Recognition of a ChrR-like cupin protein by a helical minibinder

A surface that mixes leucines and prolines with charged side chains and exposed loop backbone poses a chemical problem: a partner must cover the nonpolar groups while compensating the polar ones for the water they lose. The target here, a ChrR-like cupin domain-containing protein from Myxococcota, presented such a surface to a 94-residue minibinder. All structures and changes in binding were computed, and none was measured.

Target sequence: MRSIRSAPGFVRIPGTDTAVSHWEKELIDGFLADVPEDGVDALVSALSESSALGESPASPPSDLRARLLGAARHEGRFARFAAQVAELLDIDEGKANALLDGIAVPDNWYDSPIEPIRLYDLEGGPKVQAAIRGFVSMPAGSAFPEHEHLGTEHVLVVQGSFEDSSGAVHHPGDVVRMEGGTSHAFTVRPGPDLVYMFVGQGGVKIGDMVFGPDTPDL

Starting binder: SKDEEKLMNKFVNLISFLRKQTDDDKLIESAIEFLLKAFGRWMSIKDPELKKEIGKELIEAIDDFMENYDPEKQDIEKELKKLMKKIVKILASR

Each mutant was made from the best design so far, called the template.

1. The predicted affinity of D23L came out about even with that of the starting template. The binder's loop residue Asp23 had only grazed target Gln159, whereas leucine rested against target Arg77. Elsewhere, binder Lys81 lost contact with target Val40. The exchange brought no evident advantage, and the mutation was not kept.

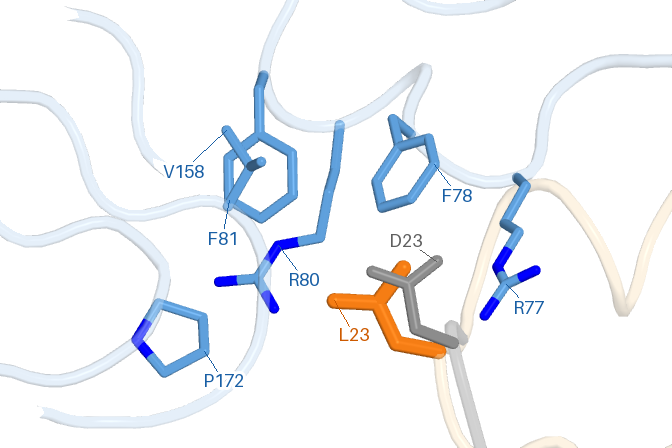
D23L, with the old side chain in gray, the new in orange and target residues, including Arg77, Phe78 and Arg80, in blue. These views use one predicted model apiece and draw its polar contacts as dashes; the text follows the consensus of the predictions, so the two can differ.

2. For A92G, predicted binding moved in neither direction to any real extent. Ala92, in the binder's fourth helix, had lain against target Ile28, while glycine only brushed target Ile28 and Leu53. The methyl group apparently contributed little, and the template stood.

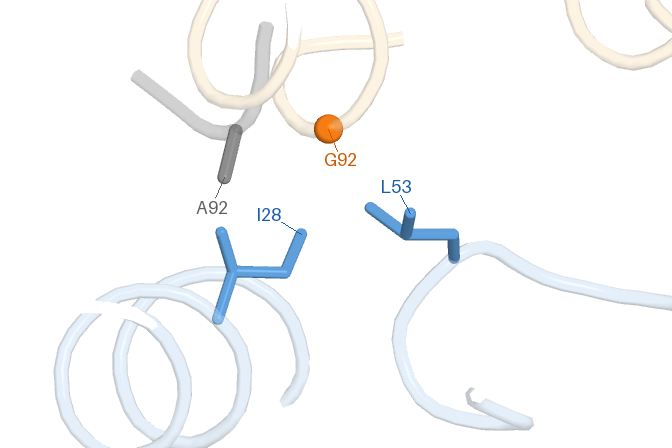
A92G beside target Ile28 and Leu53.

3. R41L was predicted to be detrimental to binding relative to the template. From the binder's second helix, Arg41 had hydrogen-bonded to the target backbone at Leu47, Ser50, Leu53, Gly54 and Glu55 while lying against Leu47, Leu53 and Pro57. Leucine, whose side chain cannot form hydrogen bonds, met target Trp23 instead. The binder shifted, and its Phe34 and Met84 left target Leu43. Losing the hold on the backbone probably contributed, and arginine was retained.

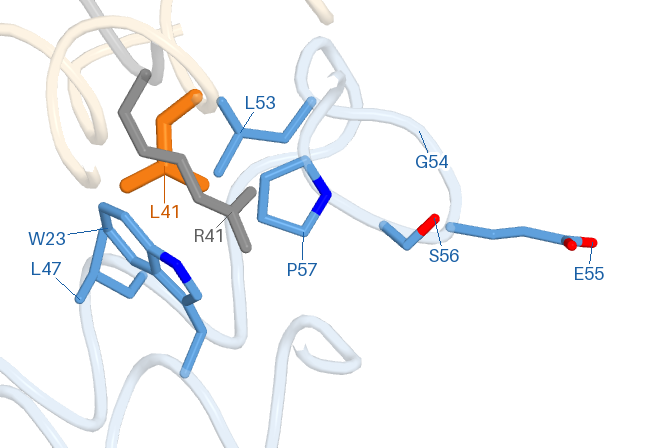
R41L among target Trp23, Leu47, Leu53 and Pro57.

4. Judged against the template, L36Y conferred essentially no change in computed binding. In the second helix, tyrosine preserved leucine's contacts with target Pro60, Leu64 and Arg65 but gave up Leu68. The binder moved, bringing its Ser44 against target Pro57. The site seemed to accommodate the ring without rewarding it, so leucine stayed.

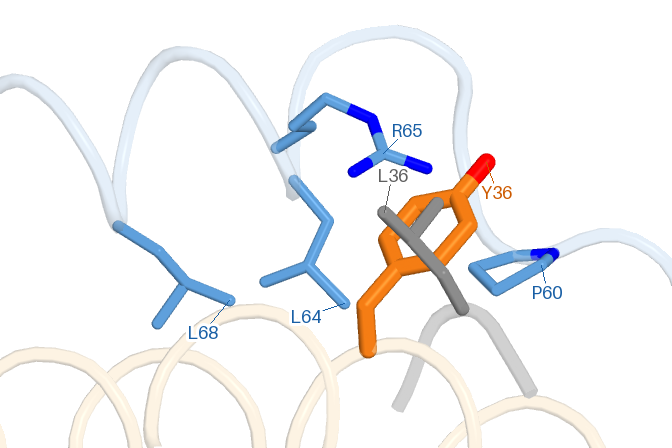
L36Y with target Pro60, Leu64, Arg65 and Leu68.

5. E5K+I32P+G40V was predicted to make a far poorer binder than the template and was discarded. No reliable complex emerged, so only the old contacts offered clues. Binder Glu5 had formed a salt bridge with target Arg67, binder Ile32 had covered target Leu68 and Leu69, and binder Gly40 had shared a main-chain hydrogen bond with target Ala58. Charge reversal, a proline within a helix or crowding at the glycine could each have been responsible.

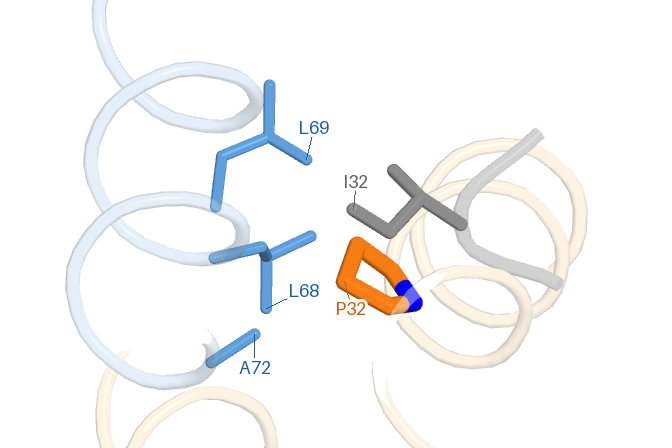
I32P with target Leu68, Leu69 and Ala72.

6. The computed binding outlook for V12W+R41Y+K81A was positive, and this mutant became the template. In the first helix, valine had touched only target Arg67. Tryptophan kept that contact, added a hydrogen bond to the same residue's backbone and reached target Ala71. Binder Tyr41 surrendered most of arginine's backbone bonds but held the one to target Leu47, and it lay against target Trp23, Leu47 and Pro57. Binder Ala81 retained lysine's contact with target Asp38 while releasing Glu37 and Val40. Added aromatic packing may have helped, but no single mutation could be credited.

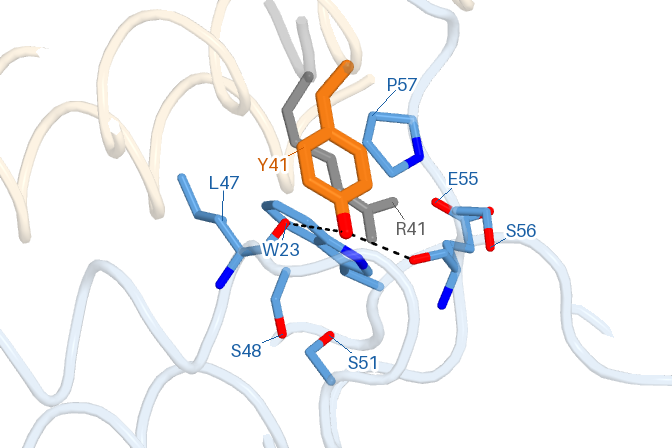
R41Y near target Trp23, Leu47 and Pro57.

7. The modelled affinity of Y41Q came out behind that of the template. Glutamine still touched target Pro57 but lost tyrosine's packing against Trp23 and Leu47, along with the bond to the Leu47 backbone. Binder Met43 also parted from target Pro60 and Pro61. Together with R41L, this suggested that the position needed a side chain able both to pack and to reach the backbone with a donor. Tyrosine was kept.

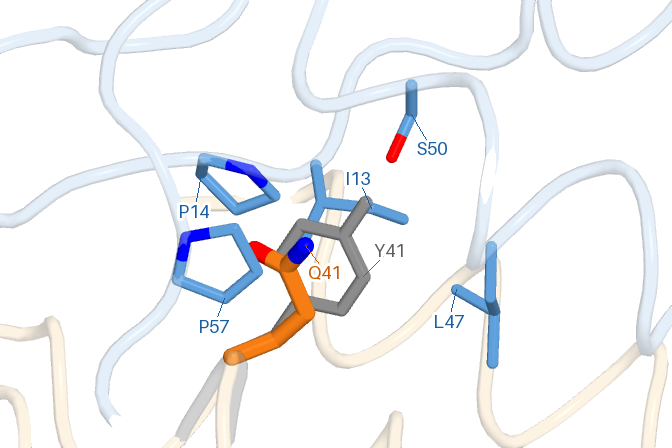
Y41Q near target Leu47, Ser50 and Pro57.

8. With K20W+F39M+V88I, predicted binding moved upward, and all three mutations were carried forward. In the first helix, binder Lys20 had lacked a steady partner, whereas tryptophan lay against target Gln159 and Pro192. Binder Met39 covered target Pro60, Pro61 and Leu64, as phenylalanine had. In the fourth helix, binder Ile88 kept target Leu32 and exchanged Trp23 for Leu43 and Leu47. Broader nonpolar coverage was a plausible cause, although the mutations were not separated and binder Asn13 also gained hydrogen bonds.

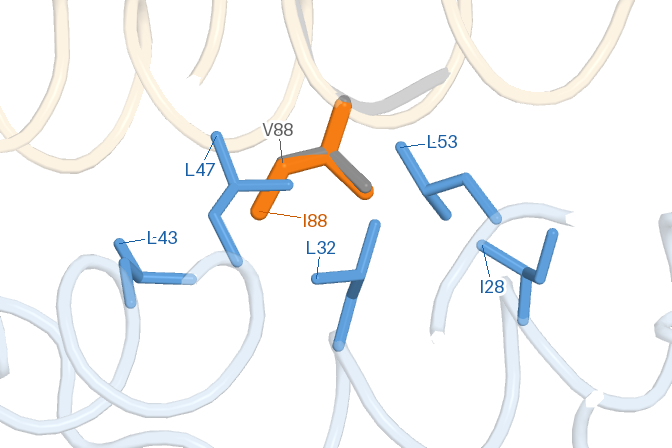
V88I among target Leu32, Leu43 and Leu47.

9. R19Y+E33Y+A81L was predicted to be severely detrimental to binding, and the template was unchanged. The mutant could not be placed on the target with confidence. Previously, binder Arg19 had touched target Ala72, binder Glu33 had paired with target Arg65, and binder Ala81 had sat against target Asp38. Removing the salt bridge or setting a larger nonpolar group beside a carboxylate might have been costly.

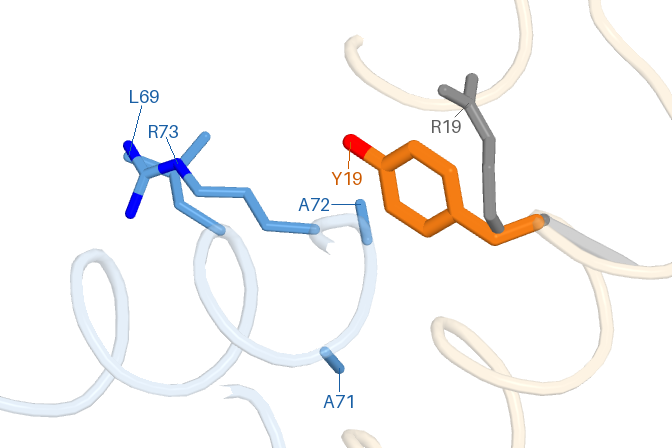
R19Y with target Leu69, Ala71, Ala72 and Arg73.

10. Judged against the template, M66H conferred greatly improved binding in the model and was adopted. Met66, in the binder's third helix, had scarcely reached target His171, but histidine settled against the target loop at Pro190 and Gly191. A flat ring can fit closely over proline and the unobstructed backbone of glycine. Elsewhere, binder Trp12 recovered packing and a backbone bond with target Arg67, both lost in mutant 8, and binder Asn9 moved from target Arg80 to His171. The gain belonged to this one mutation, though it may have acted partly through these adjustments.

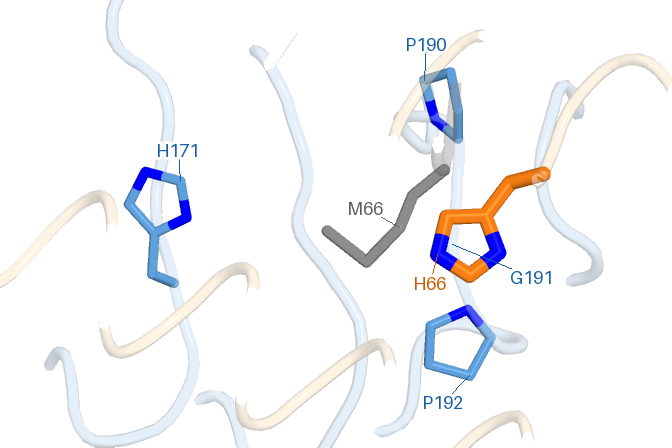
M66H beside target His171, Pro190, Gly191 and Pro192.

11. S16N+I32L+G40L was predicted to leave a much poorer binder and was set aside. No dependable arrangement of the complex was found. In the template, binder Ser16 had hydrogen-bonded to target Gln159, while binder Ile32 and Gly40 held their original contacts. A side chain at position 40 may have obstructed the close approach to target Ala58. As in mutant 5, however, binder Ile32 had changed too, so the glycine's role remained unproven.

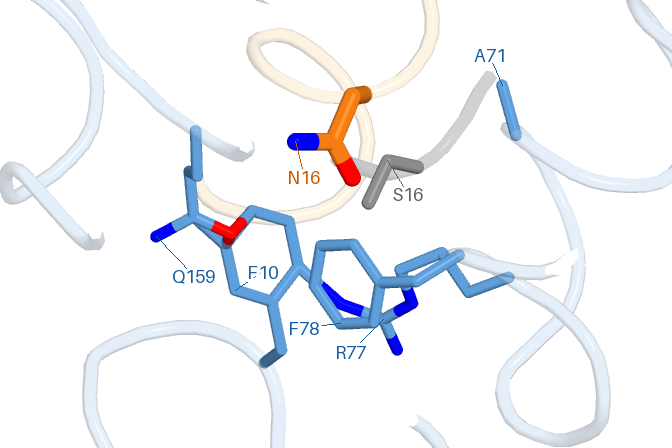
S16N with target Arg77, Phe78 and Gln159.

12. For R19K+Y41R+A92K, the predicted outlook for binding was negative, and the template stood. Binder Lys19 preserved arginine's contacts with target Ala72, His74 and Arg77 and added a hydrogen bond to His74. Binder Arg41 bonded to the target backbone at Leu47, Ser48 and Glu55, but lacked tyrosine's packing against Leu47 and its bond, by then, to Glu49. Binder Lys92 reached target Leu53, which alanine had only skimmed. Binder Lys78, meanwhile, lost a salt bridge with target Glu37. Additional hydrogen bonds thus did not ensure a better prediction.

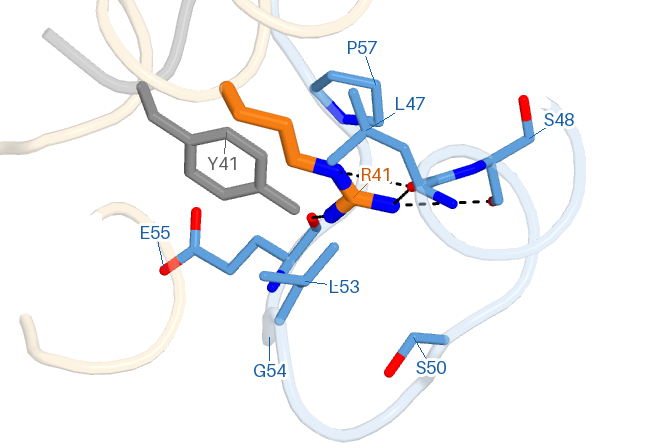
Y41R among target Leu47, Ser48, Leu53, Glu55 and Pro57.

13. The computed affinity of E33D+L35F+D63S came out far behind that of the template, and the mutant was dropped. Binder Asp33 maintained the salt bridge with target Arg65, and binder Phe35, like leucine, hardly met target Leu68. The clearest local loss lay in the third helix, where binder Asp63 had paired with target Arg189 and touched Pro190, while serine found no steady partner. Binder Trp12 also left target Phe78 and Gln159, so the broken ion pair was only one candidate.

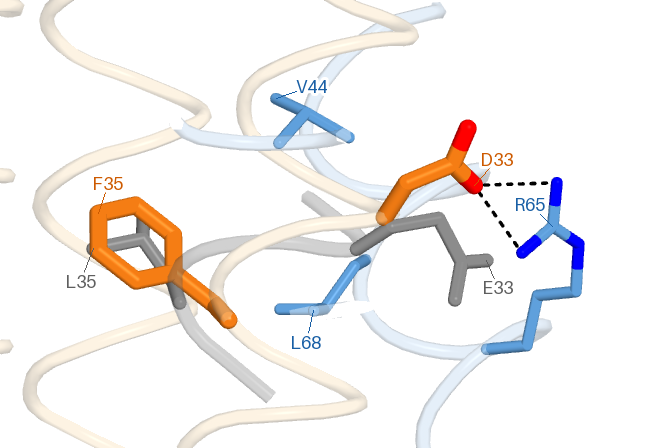
E33D+L35F with target Val44, Arg65 and Leu68.

14. N13G sent predicted binding sharply downward and was not kept. In the first helix, binder Asn13 had hydrogen-bonded to target Ser161 and the Gly160 backbone while fitting against Gly160, Pro172 and Pro192. Glycine retained only a marginal contact with target Pro192. This single mutation pointed to the value of a compact amide there, although glycine's tendency to destabilize helices may have added to the cost.

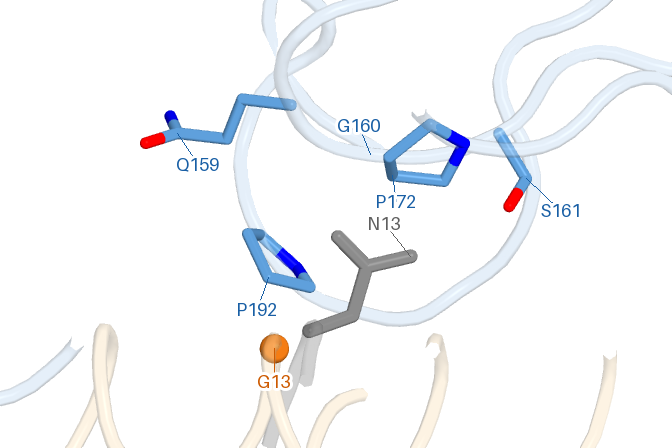
N13G beside target Gly160, Ser161, Pro172 and Pro192.

15. Relative to the template, E5W+K10R+I15Y was expected to be highly detrimental to binding, and it was rejected. All three mutations lay in the first helix. Binder Trp5 forfeited glutamate's salt bridge with target Arg67, and binder Tyr15 kept target Leu68 and Ala72 but lost Ala71. Binder Arg10 gained a hydrogen bond to target His171, whereas lysine had made little contact. Binder Trp12 lost target Ala71 and Phe78, suggesting that the larger side chains had disturbed the seating of the helix.

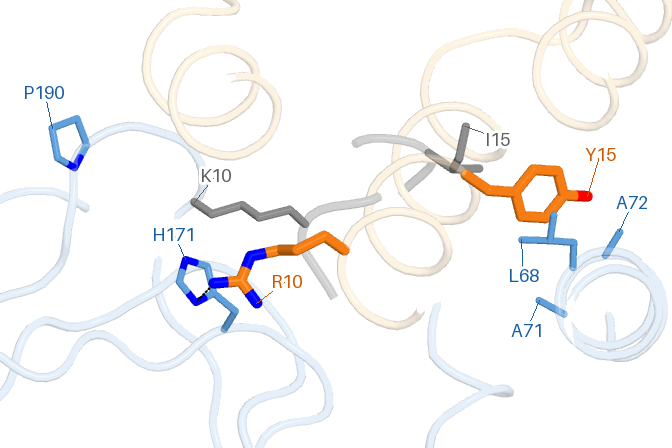
K10R+I15Y with target Leu68, Ala71, Ala72 and His171.

16. Judged against the template, E33R+L35H+A81R conferred greatly diminished binding in the prediction and was not adopted. No credible bound structure was obtained. Binder Glu33 had paired with target Arg65, so arginine there might have been repelled. Binder Leu35 had barely reached target Leu68, and histidine may instead have disturbed the binder's own packing. Replacing binder Ala81 with arginine offered target Asp38 a complementary charge but also more bulk. These effects could not be disentangled.

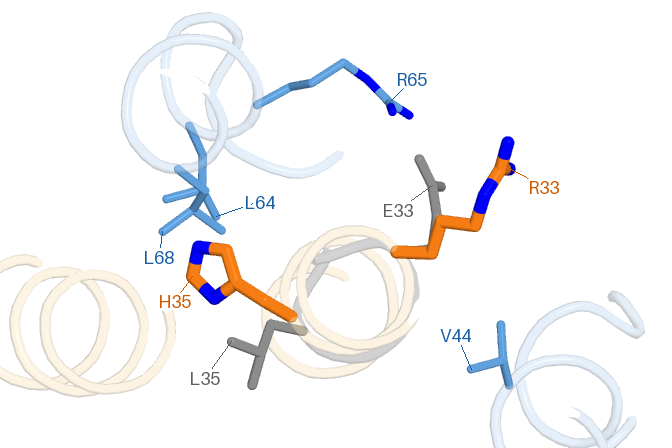
E33R+L35H with target Val44, Leu64, Arg65 and Leu68.

The best design overall was mutant 10, which carried V12W+K20W+F39M+R41Y+M66H+K81A+V88I. It was predicted to bind far better than the starting design, with a confidently modelled interface.

Final binder: SKDEEKLMNKFWNLISFLRWQTDDDKLIESAIEFLLKAMGYWMSIKDPELKKEIGKELIEAIDDFHENYDPEKQDIEKELAKLMKKIIKILASR

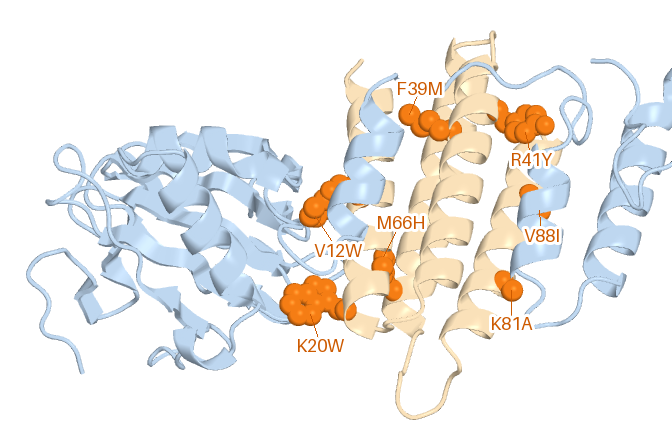
The final complex, with the target in pale blue, the binder in pale orange and side chains that differ from the start as orange spheres.

The predictions favored a binder that engaged the target's loops as well as its helices. Single mutations gave the firmest evidence: histidine at binder position 66 against target Pro190 and Gly191, asparagine at 13 bonding to target Gly160 and Ser161, and a long side chain at 41 that both packed and bonded to the backbone, preferably tyrosine. Tryptophans at binder positions 12 and 20, methionine at 39, alanine at 81 and isoleucine at 88 were favored only in combinations. Nonpolar binder residues at 15, 32, 34 and 36 covered the target's helical leucines, while carboxylates at 5, 33 and 63 met target Arg67, Arg65 and Arg189, respectively.

The predictions disfavored glycine at binder position 13 and leucine or glutamine at 41. Less certainly, because the mutations came in groups, they argued against removing or reversing those acidic charges, enlarging binder Ile15, or replacing binder Ile32 and Gly40.